Mutations in a minibinder against ribosomal RNA large subunit methyltransferase E

The target is ribosomal RNA large subunit methyltransferase E from Pseudomonadota: MAKRSLSSDQWLRRQRNDPYVHKAHKEGYRGRAAFKLIEIDDKEHLLKGGAVVVDLGCAPGGWLQVATQRMKGQGRLIGVDLLPVEPVAGAAVLQGDFSAESTWQWLEQQLEGRKVDLLLSDMAPNTSGFPDADQMRLAGLIEEVLAFGDLWLAPGGNCLVKVFEGSEIHHLIAEFKKRFRSAKSLKPPASRKESRERYLLGIDFQG

The starting minibinder is: DDDDDRDDEEIEALRKLARRARKIYRMLRIAGFHDGEGSEEARRAEKAARELKEEAIERIEQIHERKRRRDD

Folding the sequences together gives this model.
Amino acid sequence: MAKRSLSSDQWLRRQRNDPYVHKAHKEGYRGRAAFKLIEIDDKEHLLKGGAVVVDLGCAPGGWLQVATQRMKGQGRLIGVDLLPVEPVAGAAVLQGDFSAESTWQWLEQQLEGRKVDLLLSDMAPNTSGFPDADQMRLAGLIEEVLAFGDLWLAPGGNCLVKVFEGSEIHHLIAEFKKRFRSAKSLKPPASRKESRERYLLGIDFQG
Amino acid sequence: DDDDDRDDEEIEALRKLARRARKIYRMLRIAGFHDGEGSEEARRAEKAARELKEEAIERIEQIHERKRRRDD
């Protein structure tokens, strides 16, 4: 196994000292990001038993853990990430690039003729050190998520994606309003205050 | 500052270009998926749209770097 980098060591120290990281460990979640979905679902009630849920950018698996728990193990959970993910009970996960055609073929196979009830994306580009470029790249990823949703999202389905504050969020909201009955911009308490991160939620996909 | 104004205008034009390119890429991705491998022309168009989007973003980075050096 390769030795962890200095950045990984610093990241681990921050994780130990963060109250959400401590809470995640205590409650058995794989990272603080789990609480972003928990807090959103507490208010929006997105995770329902029997649903088909796709989680893009799922590593290390915290959102899949939240989903399986809240859906009480009923339904279908599918995840994709560039990074490896330790198995999550009830979830099928691919280590792959969401932009690759082979990943979309795999996703289609996992759906087995069903449509997606909840499409989740916590994907982000590698930071470039230029926030303007980072938000443009994230917007590109979200457009790819919407393309997947245009093919596979069920009527009445919902979509939750990470976005960055900046010039692009208004354009992405417009794309969501073309597809969903409503669109909301959210900042869960578990998102760090200094982060430009927000979430965009599309409710009730119109087909 | 006239240089800052010119840079801001170029950045906004590049953002518009990147937005258009990503939308074209999205449409081609959907069309190409249903065709499987699709035609060679469709693949080239998809690749070109993806590359145009990225080139516009890279130029935005370059302009920000130029602005940063000017302010230093």
């Amino acid at each position: 196994m390769a030795k962890r980098s200095l950045s990984s060591d610093q990241w681990l120290r921050r994780q130990r000292n963060d109250p959400y990281v401590h809470k995640a460990h205590k409650e058995g979640y794989r990272g603080r990001a789990a609480f972003k979905l928990i807090e959103i679902d507490d208010k929006e009630h997105l995770l329902k038993g029997g649903a088909v849920v796709v989680d893009l950018g799922c590593a290390p698996g915290g959102w899949l853990q939240v989903a399986t728990q809240r859906m009480k193990g009923q339904g279908r959970l599918i995840g994709v990430d560039l990074l490896p993910v330790e198995p999550v009970a009830g979830a099928a996960v691919l280590q792959g690039d969401f932009s690759a055609e082979s990943t979309w073929q795999w996703l289609e196979q996992q759906l087995e003729g069903r449509k997606v009830d909840l499409l989740l994306s916590d994907m982000a580009p590698n930071t470039s050190g230029f926030p303007d470029a980072d938000q443009m790249r994230l917007a590109g990823l979200i457009e790819e998520v919407l393309a997947f949703g245009d093919l596979w999202l069920a009527p009445g389905g919902n979509c939750l994606v990470k976005v960055f504050e900046g010039s692009e969020i208004h354009h992405l909201i417009a794309e969501f309003k073309k597809r969903f009955r409503s669109a909301k911009s959210l900042k869960p308490p578990a998102s760090r205050k200094e982060s430009r991160e927000r979430y965009l939620l599309g409710i009730d996909f119109q087909g | 500052d006239d240089d800052d104004d010119r840079d801001d205008e170029e950045i906004e034009a590049l953002r518009k270009l990147a937005r258009r390119a990503r939308k074209i890429y999205r449409m081609l991705r959907i069309a190409g998926f249903h065709d499987g491998e699709g035609s060679e022309e469709a693949r080239r168009a998809e690749k070109a749209a993806r590359e145009l989007k990225e080139e516009a973003i890279e130029r935005i980075e370059q302009i920000h770097e130029r602005k940063r050096r000017r302010d230093d």

All the structures and effects on binding here come from computational prediction, and none from laboratory measurement.

The first mutant carries H34->R and H64->E. H34, on the binder's first helix, rests against target L151, while H64, on the second, lies against target F130 and hydrogen-bonds to D132. Per the model, binding improves on the starting design, and both mutations are kept. R34 still meets L151, E64 hydrogen-bonds to the target backbone at D132 and A133, and binder R68 gains a bond to the backbone of target G129. These bonds may outweigh the cost of placing a carboxylate near D132, though the two mutations are not separated here.

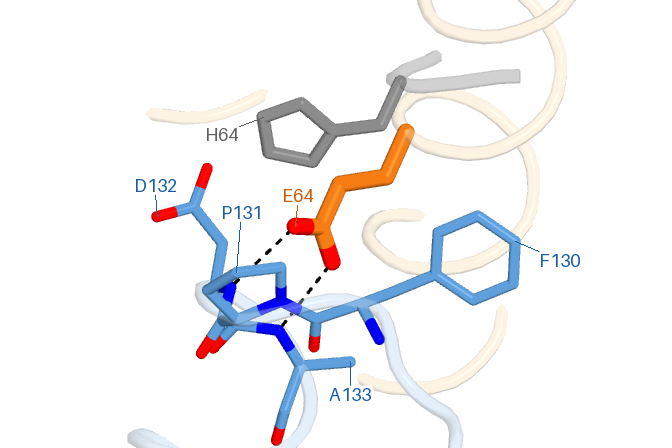
H64->E beside target F130, P131, D132 and A133, with the old side chain gray, the new one orange and the target residues blue. Throughout, dashed lines are the polar contacts of just the one model drawn; the description keeps to bonds found in a majority of the models.

Next come R26->M and R29->A, both on the first helix. R26 forms salt bridges with target E143 and E175; R29 pairs with target E144, bonds to the S99 backbone and leans on W104. As modeled, the pair appears to impair binding relative to the best design so far, and is dropped. M26 finds target W104, E144 and A147, but A29 hardly reaches W104. Lost charge pairing and lost bulk are both plausible causes.

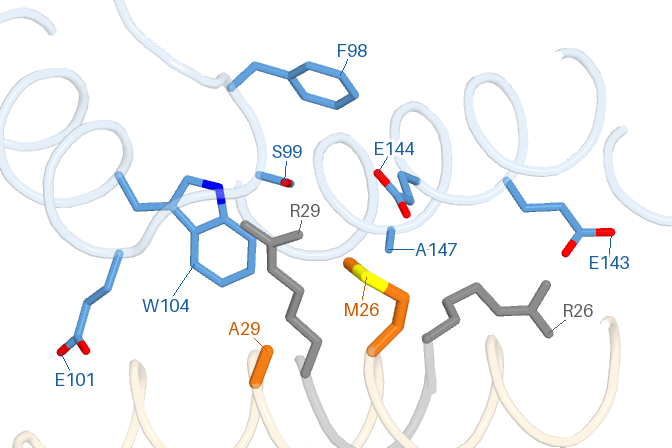
R26->M and R29->A among target residues including S99, W104, E143, E144 and A147.

I30->A and R34->Q alter neighboring turns of that helix, where I30 covers target A147, D150 and L151, and R34 shares L151. The prediction is that this hurts binding badly, so neither stays. Q34 holds on to L151, whereas A30 has no lasting contact, which suggests that a hydrophobic patch is left uncovered.

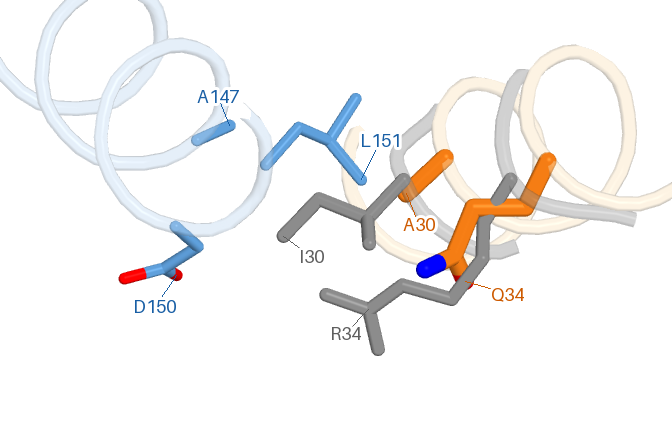
I30->A and R34->Q with target A147, D150 and L151.

I30->V revisits that patch, while E64->L replaces the glutamate bonded to the target backbone at D132 and A133. With both in the sequence, affinity is expected to be about unchanged, and the design stays as it is. V30 still covers target A147 and L151, and L64 touches only F130. Valine seems large enough, and the E64 hydrogen bonds appear dispensable in this combination.

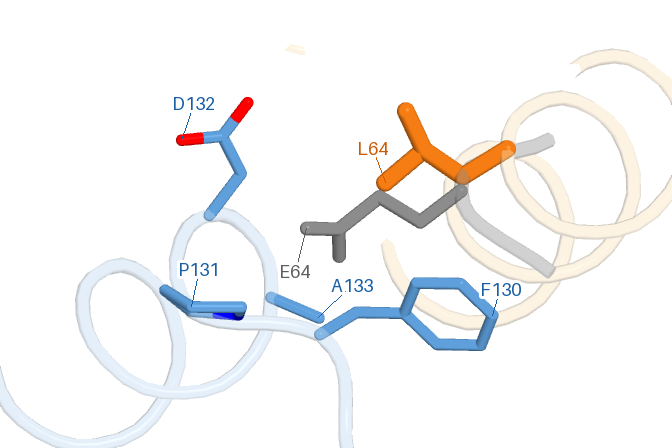
E64->L with target F130, P131, D132 and A133.

R34->V and R68->E remove the arginine beside target L151 and the second-helix arginine that meets target G129 and F130. Computed binding moves down from the best design so far, and both are discarded. V34 and E68 still touch L151 and F130 respectively, but the bond to the G129 backbone is gone, and binder F33 slips off L151. Glutamate cannot donate a hydrogen bond as arginine does, which may be part of the cost.

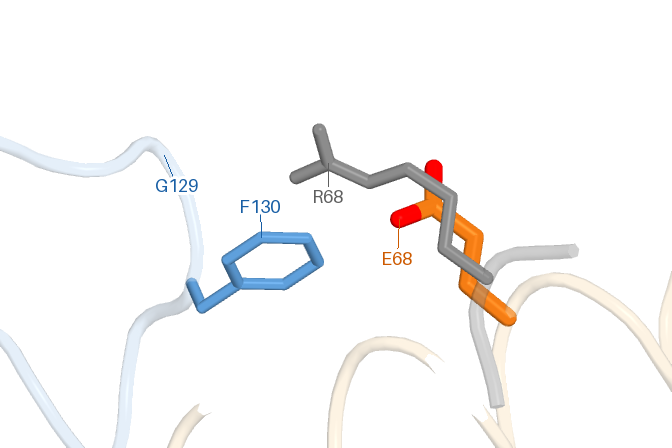
R68->E with target G129 and F130.

A18->I and R22->N sit earlier on the first helix. A18 only grazes target M136, and R22 makes salt bridges with target E143 and E168. In the model this mutant appears to enhance binding, and it becomes the best design so far. I18 settles against M136, while N22 stays beside E143 without the salt bridges. Better hydrophobic contact with the methionine is an attractive explanation, but either mutation could contribute.

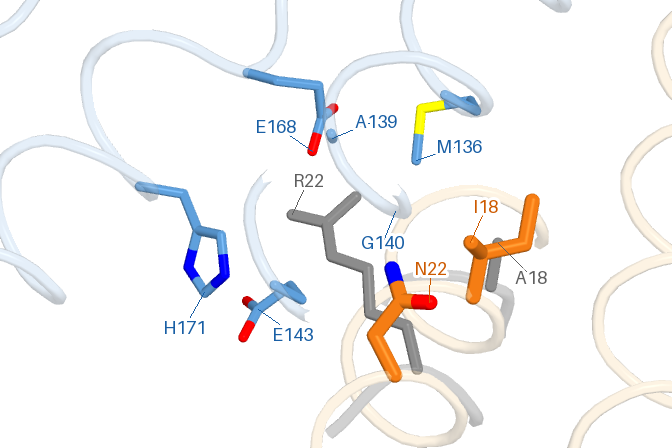
A18->I and R22->N with target residues including M136, E143 and E168.

R19->I and E64->Q follow. R19, on the first helix, pairs with target E168 and lies along H171; E64 bonds to the target backbone. This seems to hurt predicted binding, and the mutant is set aside. Q64 preserves the backbone bonds and adds a bond to the D132 side chain, but I19 makes only glancing contact, and binder R15 trades target D132 and S167 for E168. The loss of R19 looks the likelier cause.

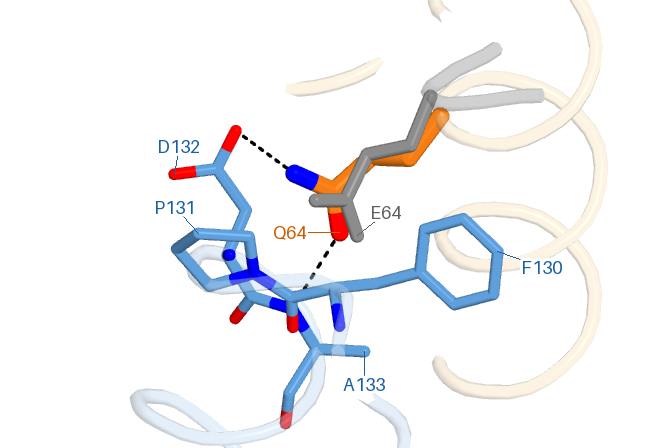
E64->Q with target F130, P131, D132 and A133.

R19->L replaces the same partner of target E168, together with R43->E at a second-helix position that just brushes target E101. Once these are in place, expected affinity is lower, and neither is kept. L19 contacts target M136 and H171, E43 brings negative charge near E101, and binder R15 again shifts to E168. The recurrence suggests that R19 satisfies E168 and frees R15 for D132, although repulsion at E43 may also count.

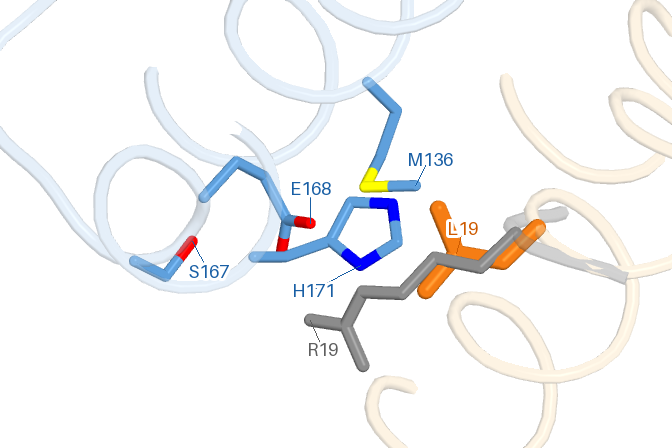
R19->L with target M136, S167, E168 and H171.

R26->K and E64->R change the arginine bridging target E143 and E175 and the glutamate beside target D132. Modeled binding falls far below the best design so far, and the pair is rejected. K26 keeps E143 but loses E175 and L146, while R64 exchanges the backbone bonds for a salt bridge with D132. Apparently the new charge pair cannot make up for losses on both helices.

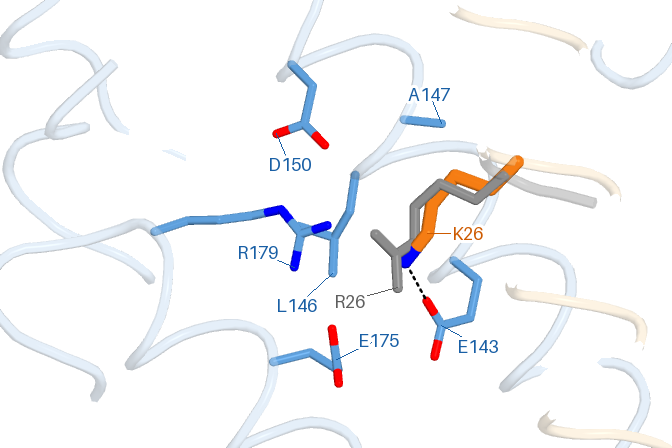
R26->K with target residues including E143, L146, A147 and E175.

I60->V and E61->V shorten adjacent second-helix residues. I60 sits on target D132 and A133; E61 touches target F130 and A133 and pairs with R137. The modeled changes appear to leave binding much the same, and are not adopted. V60 keeps its contacts and adds target M136, while V61 retains only F130, so the R137 salt bridge seems inessential.

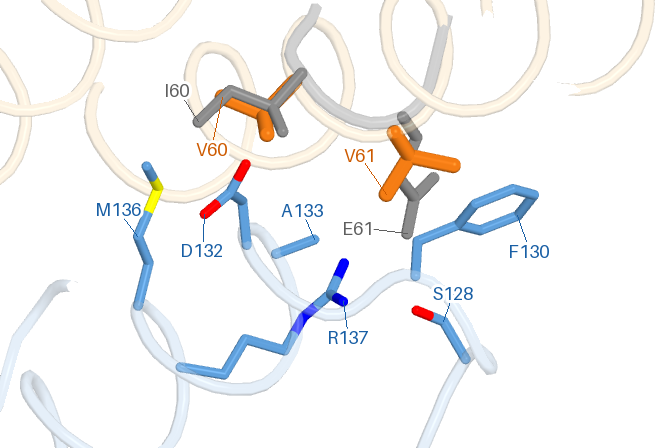
I60->V and E61->V with target residues including F130, D132, A133, M136 and R137.

N22->R restores the arginine beside target E143, and R29->F replaces the side chain lying against target S99 and W104. Together they seem not to matter for predicted binding, so N22 and R29 remain. R22 regains its salt bridges, and F29 lies against target A100, E101 and W104, while binder R26 loses target E175. The ring may substitute for arginine's long flank, or gains and losses may cancel.

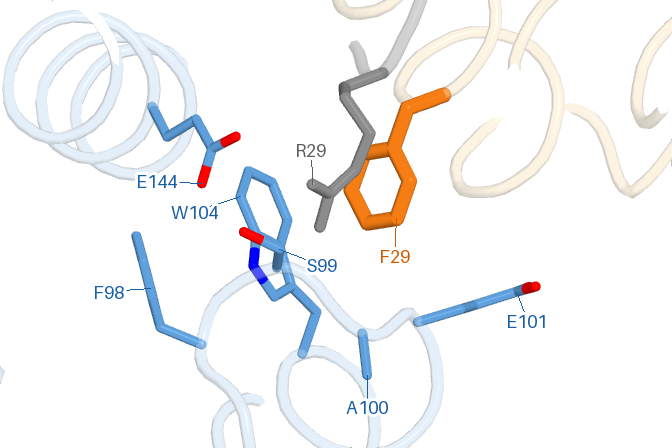
R29->F with target residues including S99, A100, E101 and W104.

R34->H returns histidine to the position facing target L151, and E37->Q changes a loop residue that scarcely reaches target E101. With these in the sequence, predicted affinity is essentially unchanged, and neither is taken up. H34 touches L151, and Q37 makes no stable contact. This hints that the first mutant's gain owes more to E64 than to R34.

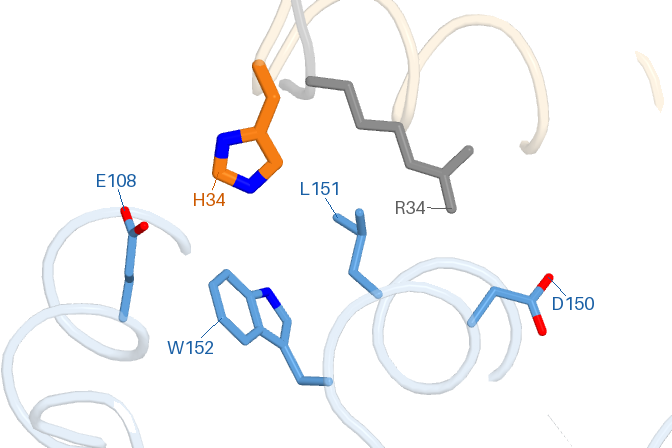
R34->H with target E108, D150, L151 and W152.

R26->K now comes with F33->W. R26 bridges target E143 and E175, and F33, on the same helix, nestles among target W104, Q105, E108, L151 and W152. Per the model, binding moves neither clearly up nor down, and the best design so far stands. K26 makes no salt bridge, and W33 fills much the same site, exchanging E108 for E101. Unless tryptophan is compensating, lysine is tolerable, which points to E64->R or the combination for the earlier large drop.

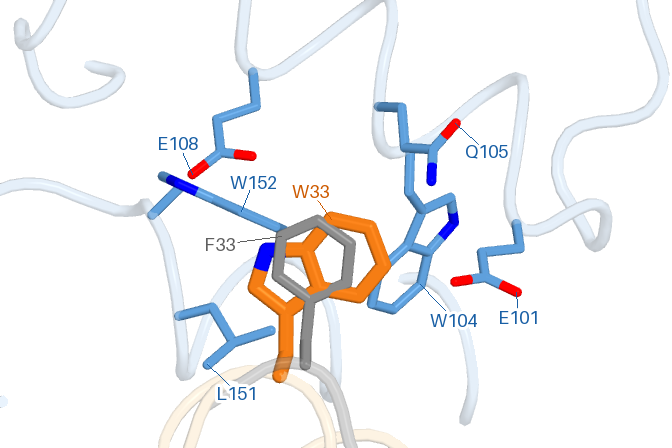
F33->W with target E101, W104, Q105, E108, L151 and W152.

R29->E and E64->N both replace residues bonded to the target backbone, R29 at S99 and E64 at D132 and A133. As modeled, they appear to impair binding severely, and are discarded. E29 still touches target W104 but sits near the acidic E144, and N64 hardly reaches D132. Charge repulsion probably compounds the loss of backbone bonds at both sites.

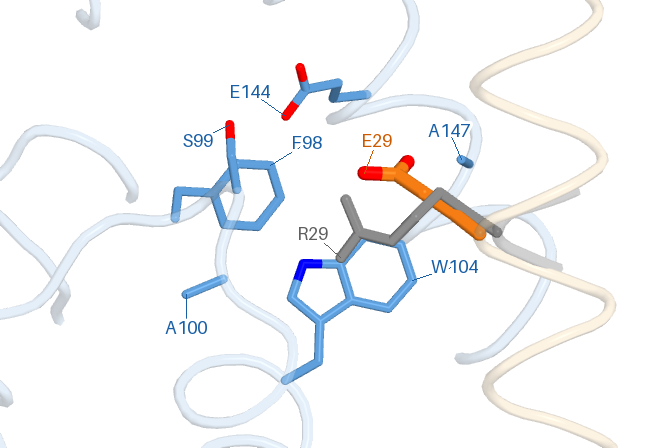
R29->E with target residues including S99, W104 and E144.

I60->Y and E61->I return to the pair facing target F130, D132, A133 and R137. They seem to hurt computed binding and are left out. Y60 hydrogen-bonds to D132 and reaches target M136, while I61 gives up the R137 salt bridge. Since the valine mutant also lacks that bridge, tyrosine's bulk is a suspect, but the contacts do not clearly explain the drop.

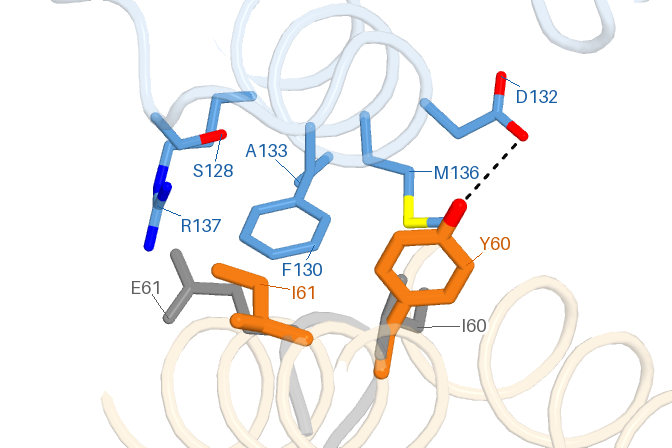
I60->Y and E61->I with target residues including F130, D132, A133, M136 and R137.

I30->F and I60->L replace the isoleucine over target A147, D150 and L151 and the one over target D132 and A133. Once both are in, affinity is predicted to be lower, so the isoleucines stay. L60 keeps the same partners. F30 gains target W104 and loses D150, while binder N22 and I57 come away from target E143 and A133. The ring may be too large for the helices to seat as before.

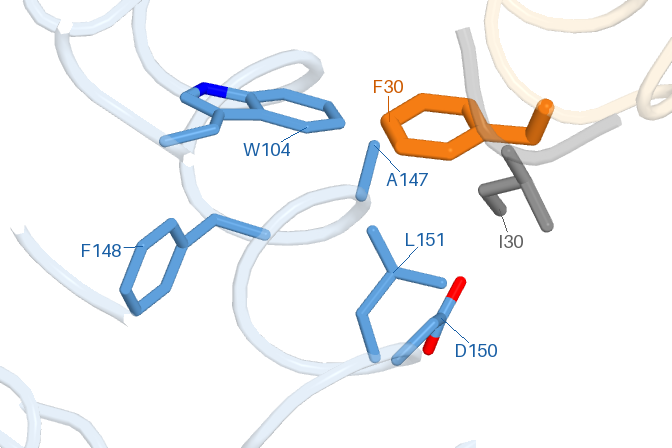
I30->F with target W104, A147, F148, D150 and L151.

R15->Q is paired with R29->F. R15, on the first helix, forms a salt bridge with target D132 and contacts M136 and S167; R29 meets target S99 and W104. Modeled binding stays about level with the best design so far, which is retained. Q15 loses the salt bridge but keeps M136 and the S167 hydrogen bond, and F29 again lies against target A100, E101 and W104. Neither positive charge seems essential.

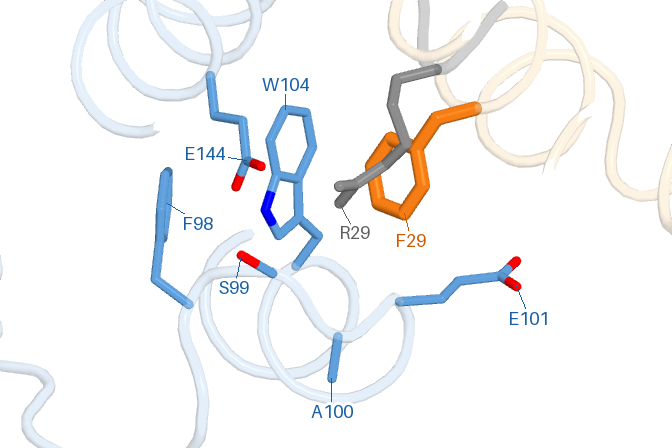
R29->F with target F98, S99, A100, E101, W104 and E144.

R34->Y and E65->R change the residue beside target L151 and a second-helix residue against target F130. In the model they appear to leave binding largely unaffected, and are not carried forward. Y34 turns to hydrogen-bond with target E108, and R65 still touches F130 despite its reversed charge. Both positions are probably fairly permissive.

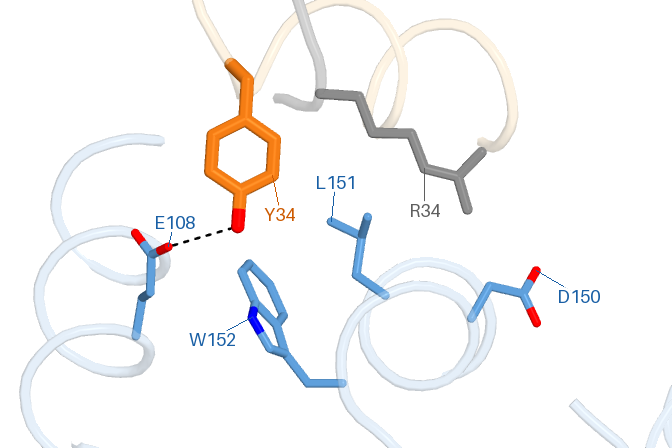
R34->Y with target E108, D150, L151 and W152.

The best design overall carries A18->I, R22->N, H34->R and H64->E. It is predicted to bind better than the start, with a confidently modeled interface, and its sequence is: DDDDDRDDEEIEALRKLIRRANKIYRMLRIAGFRDGEGSEEARRAEKAARELKEEAIERIEQIEERKRRRDD

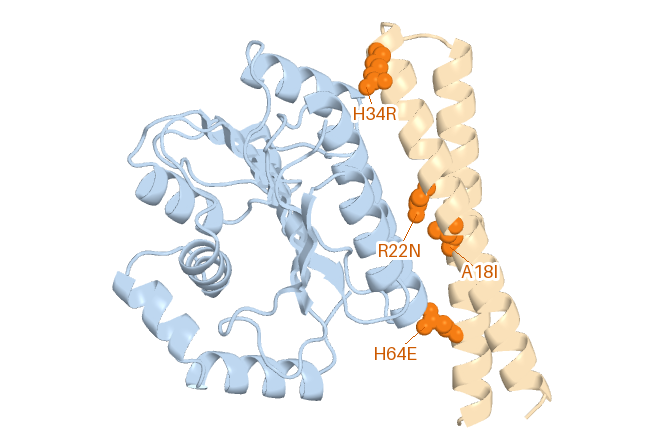
The whole final complex, with the target pale blue, the binder pale orange and the side chains that differ from the start as orange spheres.

The predictions favor a first helix that combines basic side chains with well-sized hydrophobic ones. Binder R19 and R26 face the target's acidic E168, E143 and E175. Binder I18, favored together with N22, covers target M136; isoleucine or valine at binder position 30 covers target A147 and L151; and an aromatic ring at 33 sits by target W104 and W152. Position 29 seems to need a large side chain, arginine or phenylalanine, against W104. On the second helix, the predictions favor E64 and R68 bonding to the target backbone around G129 to A133, with isoleucine or valine at 60.

Judging from mutations made in pairs, the predictions disfavor an aliphatic residue at binder position 19, alanine or glutamate at 29, alanine or phenylalanine at 30, tyrosine at 60, arginine or asparagine at 64, and glutamate at 68. They also do not reward every salt bridge, since those at binder positions 15, 22 and 61 can each be given up in a mutant that is predicted to bind at least about as well.